# Shaping a nanobody interface on thioredoxin

The nanobody covers a largely nonpolar patch of thioredoxin, made up of the Trp-Cys-Gly-Pro-Cys motif, the helix running out of it, and a neighbouring loop that leads into two prolines. All structures and binding changes here are computed predictions, not laboratory measurements.

Target sequence: MSVIEIKTKSDFDTLIKKTPFVAVQAHATWCGPCKAISPMFNKHAASLAIENTYAFARFDTDEVPDLAQEFGIRSIPAFFLFENGEKTSNLSGANPPALKKAVESLSEKAKAEGGKISTNEEF

Starting nanobody: QLQLVESGGGLVQAGGSMRLSCAASGSSFTTYGGWHRQAPGKQRELVAAILIDITYYDDSVKGRFTISRDNTKNTVYLQMNSLKVEDTAVYYCARATYENADYTYWGQGTQVTVSS

Backbone model:
């Protein structure tokens, strides 16, 4: 599965209404750290995305400034995780280990939604 | 604060090679290094970047330039091969840390001049 390119705020709103789990990268073409981390985000999408359940998306903050304002973005790259239409966490900056941990954690929730919980209970 | 020391610039003939260095001093680990360049009358442009071990190259330098890092020296390098007159510019090092990932530290710049 490839990363979905968000071109409008309406496209984003539609995506989170229909998709239980969404990971979103905010970036811009002039952003060096964004250029460096985007291939990793693409690889996570290819390995973790689940049709109709877990989507990976990206938007350019210069092309979609109303969405950038809604997210309260002060710096890029930024990553936002959505569960059932609600933002549940965010990451700021180009941090590969933190990104990996966050998107893999959301992947485990996405798999559990589609099937039986097989392992741990936590509070 | 992170302080940057750029070195390695100078004059080189077309077809030649040169290596730029960007050493960072201070207690913070850097995860991001980038090289930008600015030719006279042009805007500053990203040339190459490295994030941990993930690399990016502008199409104009792909296959000729190599970015690398030595974590023991907290240094990022730009190896420039097959240099062209069009590569003539001031080259600026950019660095960022985990702790302050939304702030970019810039070097003072080093001149690279490629003569025909």

Numbering is sequential along each chain rather than by an antibody scheme, and residues are the binder's unless assigned to the target. Each step modifies the best design so far, called the reference, and is compared with it.

## CDR1, CDR3 and the target's loop

Step 1 makes the replacement A101R in CDR3, where alanine rests on target G93. Adding A101R is predicted to weaken binding. No reliable binding arrangement emerges, perhaps because arginine is too long for a site so near the target's backbone.

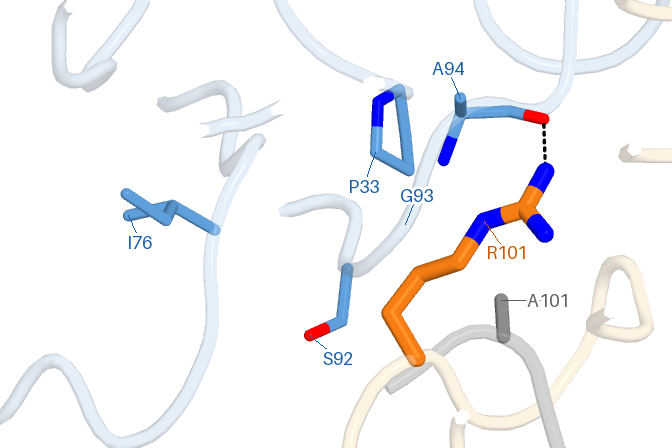
A101R near target S92, G93 and A94, with the old side chain gray, the new one orange and target residues blue. In every panel, a dashed line is a polar contact in that particular model; some don't hold up in repeat predictions, and the text doesn't count them.

Step 2 combines T31I in CDR1 with D102A in CDR3. T31 grazes target A94, and D102 grazes target S75 and S92. The variant is predicted to be affinity-enhancing and becomes the reference. I31 lies against target N95 and P96, and A102 against target S92. Nonpolar side chains may settle better here, though neither replacement can be credited alone.

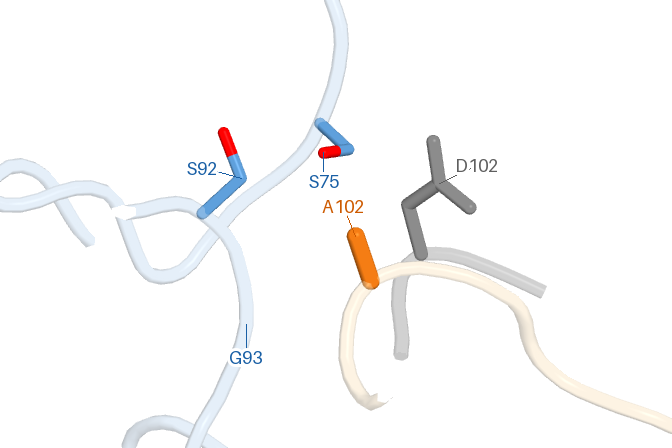
D102A beside target S75, S92 and G93.

Step 3 pairs Y32F with Y98L. Y32 covers target G32 and P33, while Y98 brushes target N95. The prediction for this pair is reduced affinity. F32 adds target A36, L98 meets target P97 and forms a backbone hydrogen bond to target N95, and A101 also reaches that asparagine. However, I31 loses target P96. That loss or the missing tyrosine groups may outweigh the added contacts.

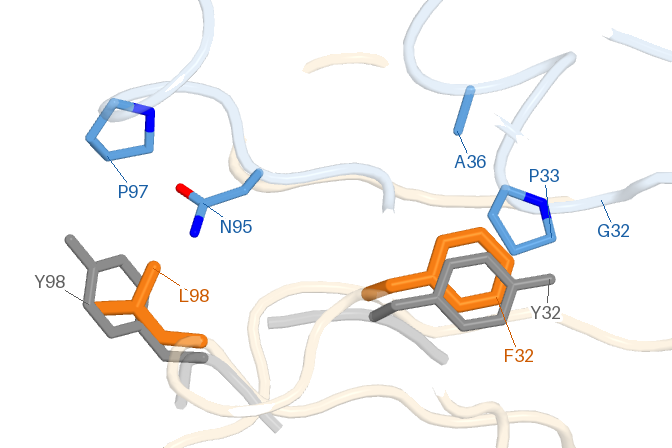
Y32F and Y98L with target G32, P33, A36, N95 and P97.

## Around the edge of the patch

Step 4 introduces I52Y in CDR2 together with A101V. The old residues touch target P96 and G93, respectively. With both in place, the binder is predicted to fall far short of the reference. It cannot be placed with confidence. Both side chains grow, so crowding at either site is plausible.

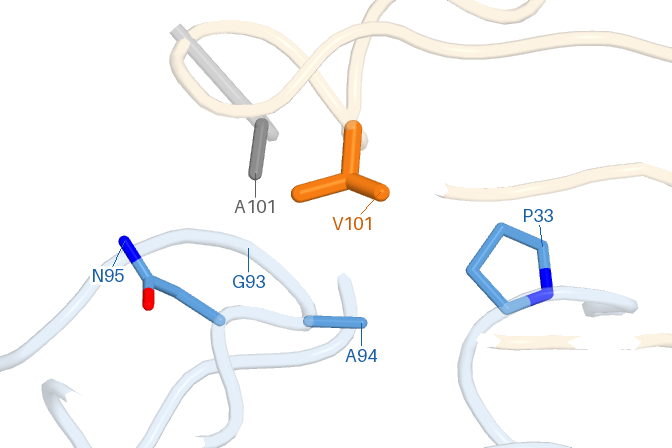
A101V near target G93, A94 and N95.

Step 5 makes I31R and Y56R, where I31 contacts target N95 and P96 and Y56 lies along target K35. Predicted affinity shows a steep decline from the reference. The complex is left uncertain. Arginine at 56 might repel the target lysine, and arginine at 31 might suit the proline poorly.

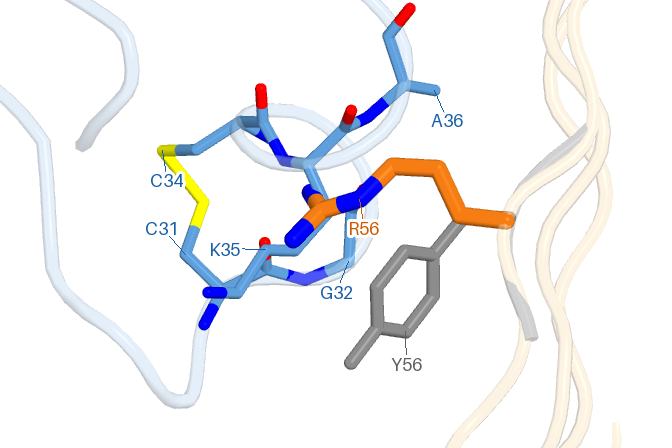
Y56R overlaid on the earlier design's pose, near target G32, K35 and A36.

Step 6 combines I31V with A102D, changing the residues that meet target N95 and P96 and target S92, respectively. There is reason to expect weaker binding. V31 keeps only target P96, while D102 still meets target S92. Elsewhere Y32 gains target A36, I54 gains target P39, and Y98 forms a backbone hydrogen bond to target N95. These contacts do not clearly explain the decline, although restoring the charge at 102 may carry a cost.

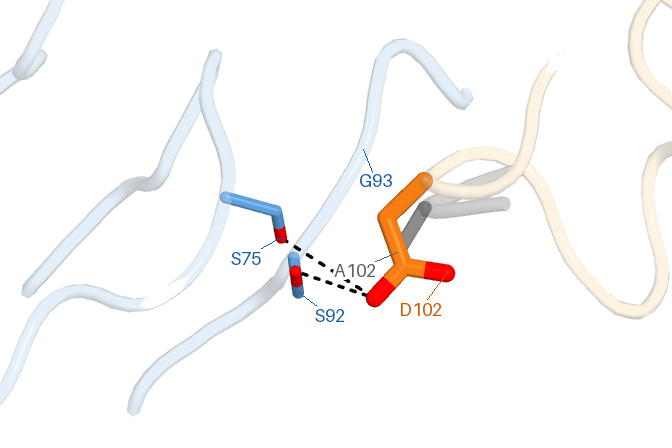
A102D beside target S75, S92 and G93.

## CDR2 and the target's helices

Step 7 makes L51W and I52L. L51 sits centrally among target A36, I37, A94 and P96, and I52 shares that proline. Adding these replacements is predicted to make binding much weaker. No dependable pose results. Tryptophan may overfill the central site, though the altered branching at 52 could contribute.

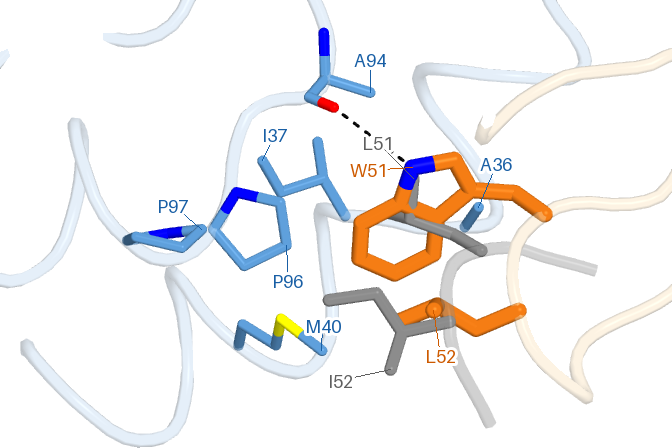
L51W and I52L among target A36, I37, A94 and P96.

Step 8 pairs A49E with Y56Q. A49 just reaches target G32, and Y56 rests on target K35. The variant is predicted to be strongly affinity-lowering. Its placement is unresolved, possibly because glutamate brings charge into a tight space or glutamine cannot replace a ring lying along the lysine.

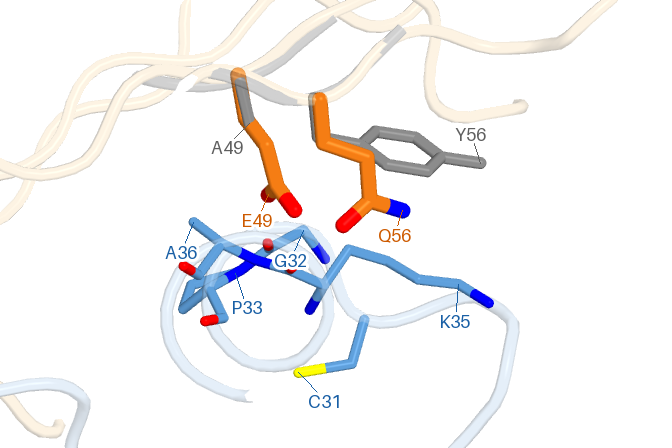
Y56Q and A49E overlaid on the earlier design's pose, near target G32 and K35.

Step 9 makes I54Q alone, where isoleucine only skims target A36 and M40. The prediction is enhanced affinity, and Q54 joins I31 and A102 in the reference. Glutamine lies against target P39 and M40, and L51 now also reaches that methionine. A longer side chain probably spans the gap to the helix better, while its amide can remain solvated.

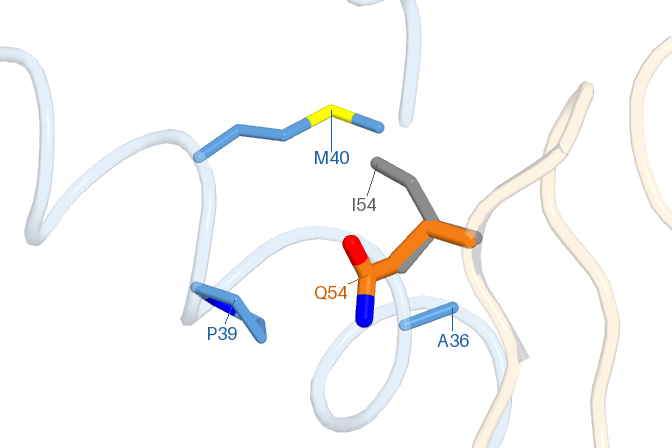
I54Q beside target A36, P39 and M40.

## The centre and the Gly-Pro motif

Step 10 combines Y32M with L51K. Y32 covers target G32 and P33, and L51 contacts target A36, I37, M40, A94 and P96. With these replacements, the binder is expected to underperform the reference by a wide margin. No convincing complex forms in the model. Burying lysine among nonpolar residues is probably costly, as may be losing the ring at 32.

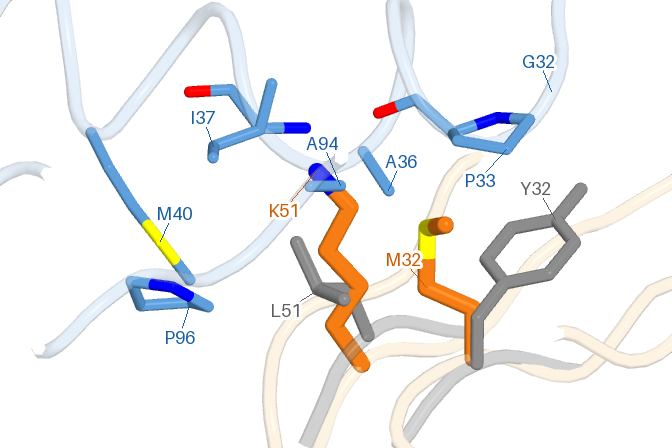
L51K and Y32M overlaid on the earlier design's pose, near target P33, I37 and M40.

Step 11 changes the same two residues, with the same partners, through Y32V and L51I. Computed affinity drops sharply from the reference. The pose is again uncertain. Both newcomers are hydrophobic but branch close to the backbone, which suggests that shape matters as well as nonpolar character.

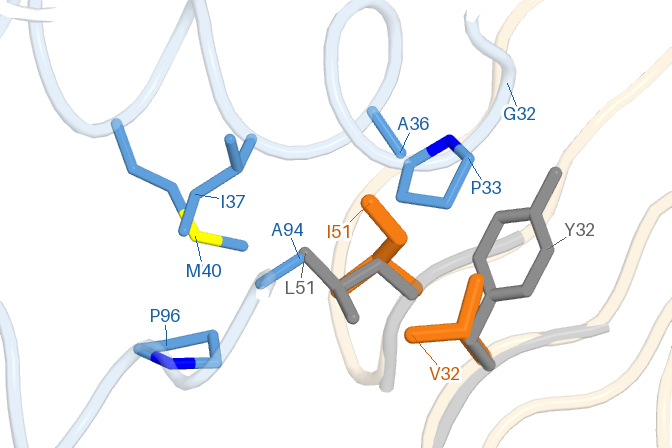
L51I and Y32V overlaid on the earlier design's pose, near target P33, I37 and P96.

Step 12 makes Y32T, over target G32 and P33, and Q54I, beside target P39 and M40. There is reason to expect far weaker binding. The binder has no trustworthy placement. Since earlier references dock with I54, the loss of Y32 is the likelier cause.

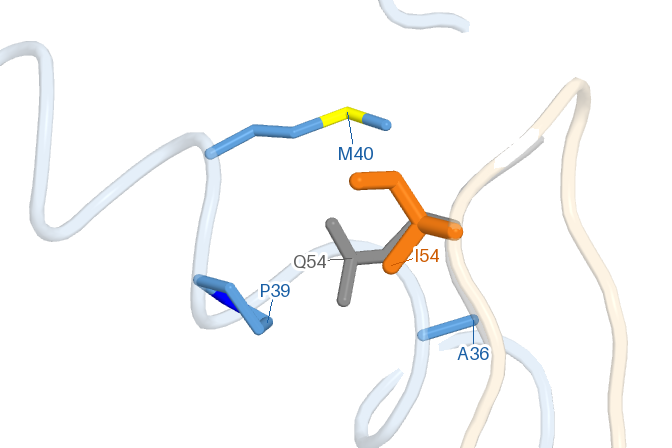
Q54I overlaid on the earlier design's pose, beside target A36, P39 and M40.

Step 13 pairs Y32M with A49D. Both old residues touch target G32, and Y32 also touches target P33. Adding the pair is predicted to weaken binding greatly. New contacts cannot be assigned reliably. The missing ring, a carboxylate pressed against the glycine, or both could be responsible.

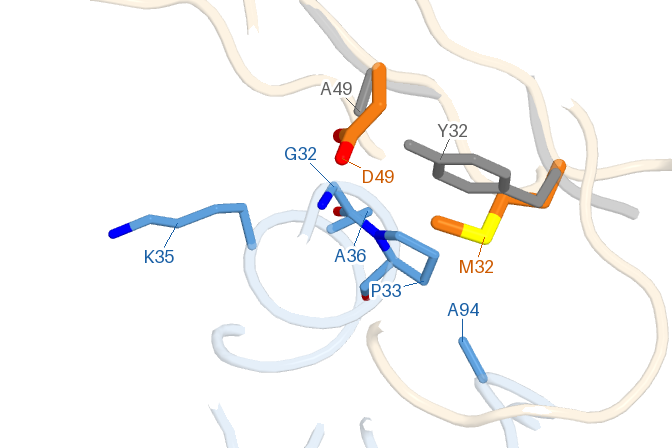
Y32M and A49D overlaid on the earlier design's pose, near target G32 and P33.

## The strand and helix flanks

Step 14 makes A102Y, where alanine touches target S92. The variant is predicted to lower affinity severely. Tyrosine still meets the same serine, so the contacts do not explain the result. Its bulk may disturb CDR3.

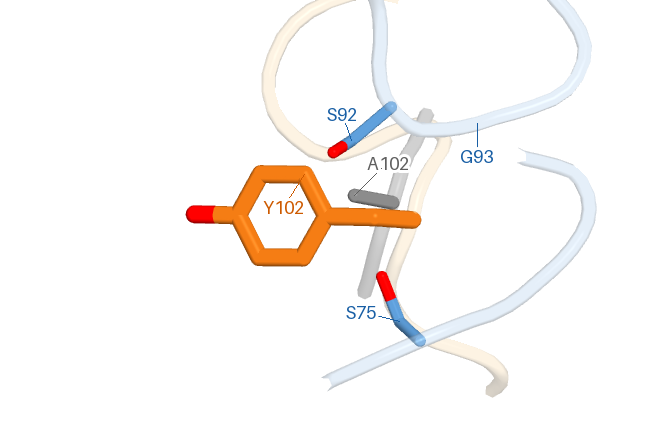
A102Y beside target S75, S92 and G93.

Step 15 makes Q54T, where glutamine spans target P39 and M40. The prediction for Q54T is reduced affinity. Threonine keeps only target P39, and A49 loses target G32, although Y32 gains target A36. Like isoleucine, threonine is shorter and β-branched, so reach probably matters more here than polarity alone.

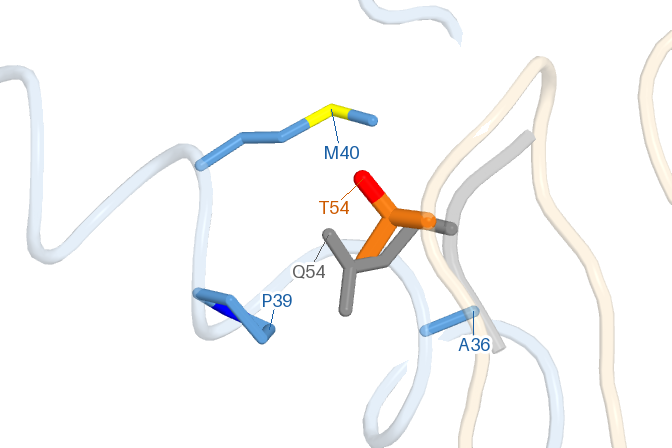
Q54T beside target A36, P39 and M40.

## Against the target's prolines

Step 16 makes Y32N alone, removing the ring over target G32 and P33. With Y32N in place, the binder is predicted to trail far behind the reference. No credible pose is found, suggesting that a small amide cannot supply the broad face that aromatic rings offer to proline.

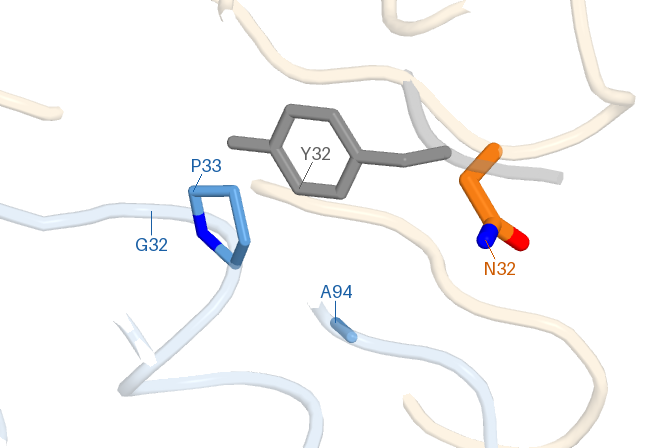
Y32N overlaid on the earlier design's pose, near target G32, P33 and A94.

Step 17 tries Y32L at the same contact with target G32 and P33. Predicted affinity declines greatly from the reference. Leucine also leaves the complex unresolved. Of all the variants at 32, only the one carrying phenylalanine retains a defined pose, which points to a need for a flat ring.

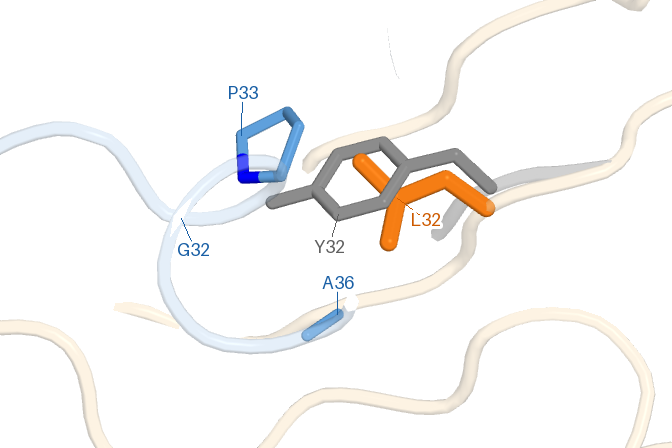
Y32L near target G32, P33 and A36.

Step 18 combines I31V with I52E, replacing two isoleucines that both rest on target P96. There is reason to expect stronger binding, and the variant becomes the reference. V31 only brushes target A94 and P96, while E52 maintains the proline contact. Glutamate may lay its methylene groups on the ring and turn its charge toward water. The contacts do not explain the gain, however, and neither replacement is tested alone.

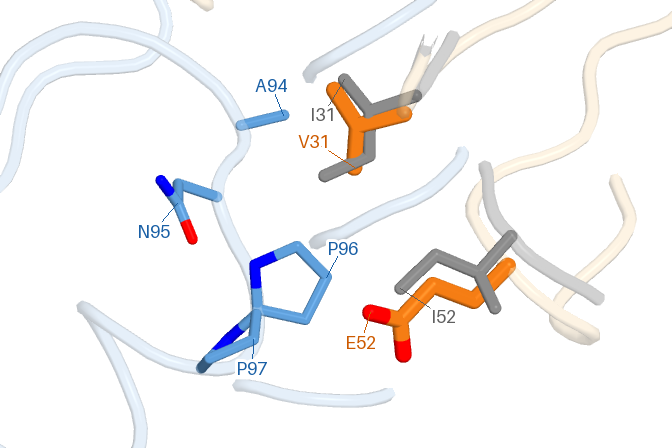
I31V and I52E near target A94, N95, P96 and P97.

## The whole interface

The best design is the variant from step 18. It differs from the start by T31V, I52E, I54Q and D102A, and is predicted to bind far better, with a confidently modelled interface.

Final nanobody: QLQLVESGGGLVQAGGSMRLSCAASGSSFTVYGGWHRQAPGKQRELVAAILEDQTYYDDSVKGRFTISRDNTKNTVYLQMNSLKVEDTAVYYCARATYENAAYTYWGQGTQVTVSS

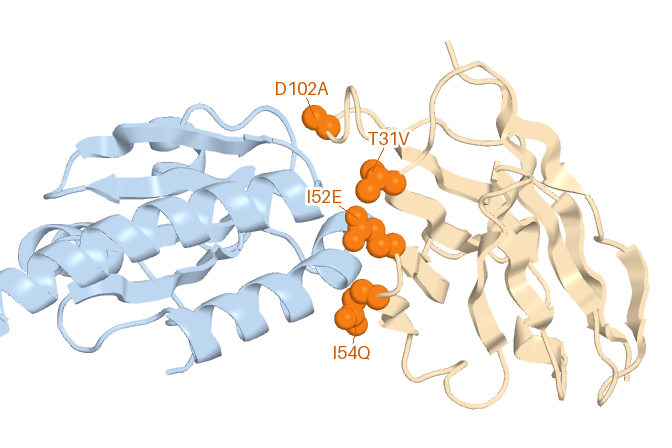
The final complex, with the target pale blue, the binder pale orange and side chains that differ from the start as orange spheres.

The predictions favor an aromatic residue at 32, with tyrosine in the best design, over target G32 and P33. They also favor leucine at 51 among target A36, I37, M40, A94 and P96, although this position changes only in paired replacements. L46, A49 and Y56 together cover target G32 and K35. In CDR3, Y98 meets target P97 and makes a backbone hydrogen bond to target N95, while small alanines at 101 and 102 follow target S92 to N95.

Polar side chains fit at the rim, with glutamine at 54 reaching target P39 and M40, and glutamate at 52, accompanied by valine at 31, beside target P96. The clearest changes to avoid are losing the ring at 32, shortening 54, and placing arginine at 101 or tyrosine at 102. Paired replacements also argue, less directly, against acids at 49, charge or extra bulk at 51, and giving up the tyrosine at 56.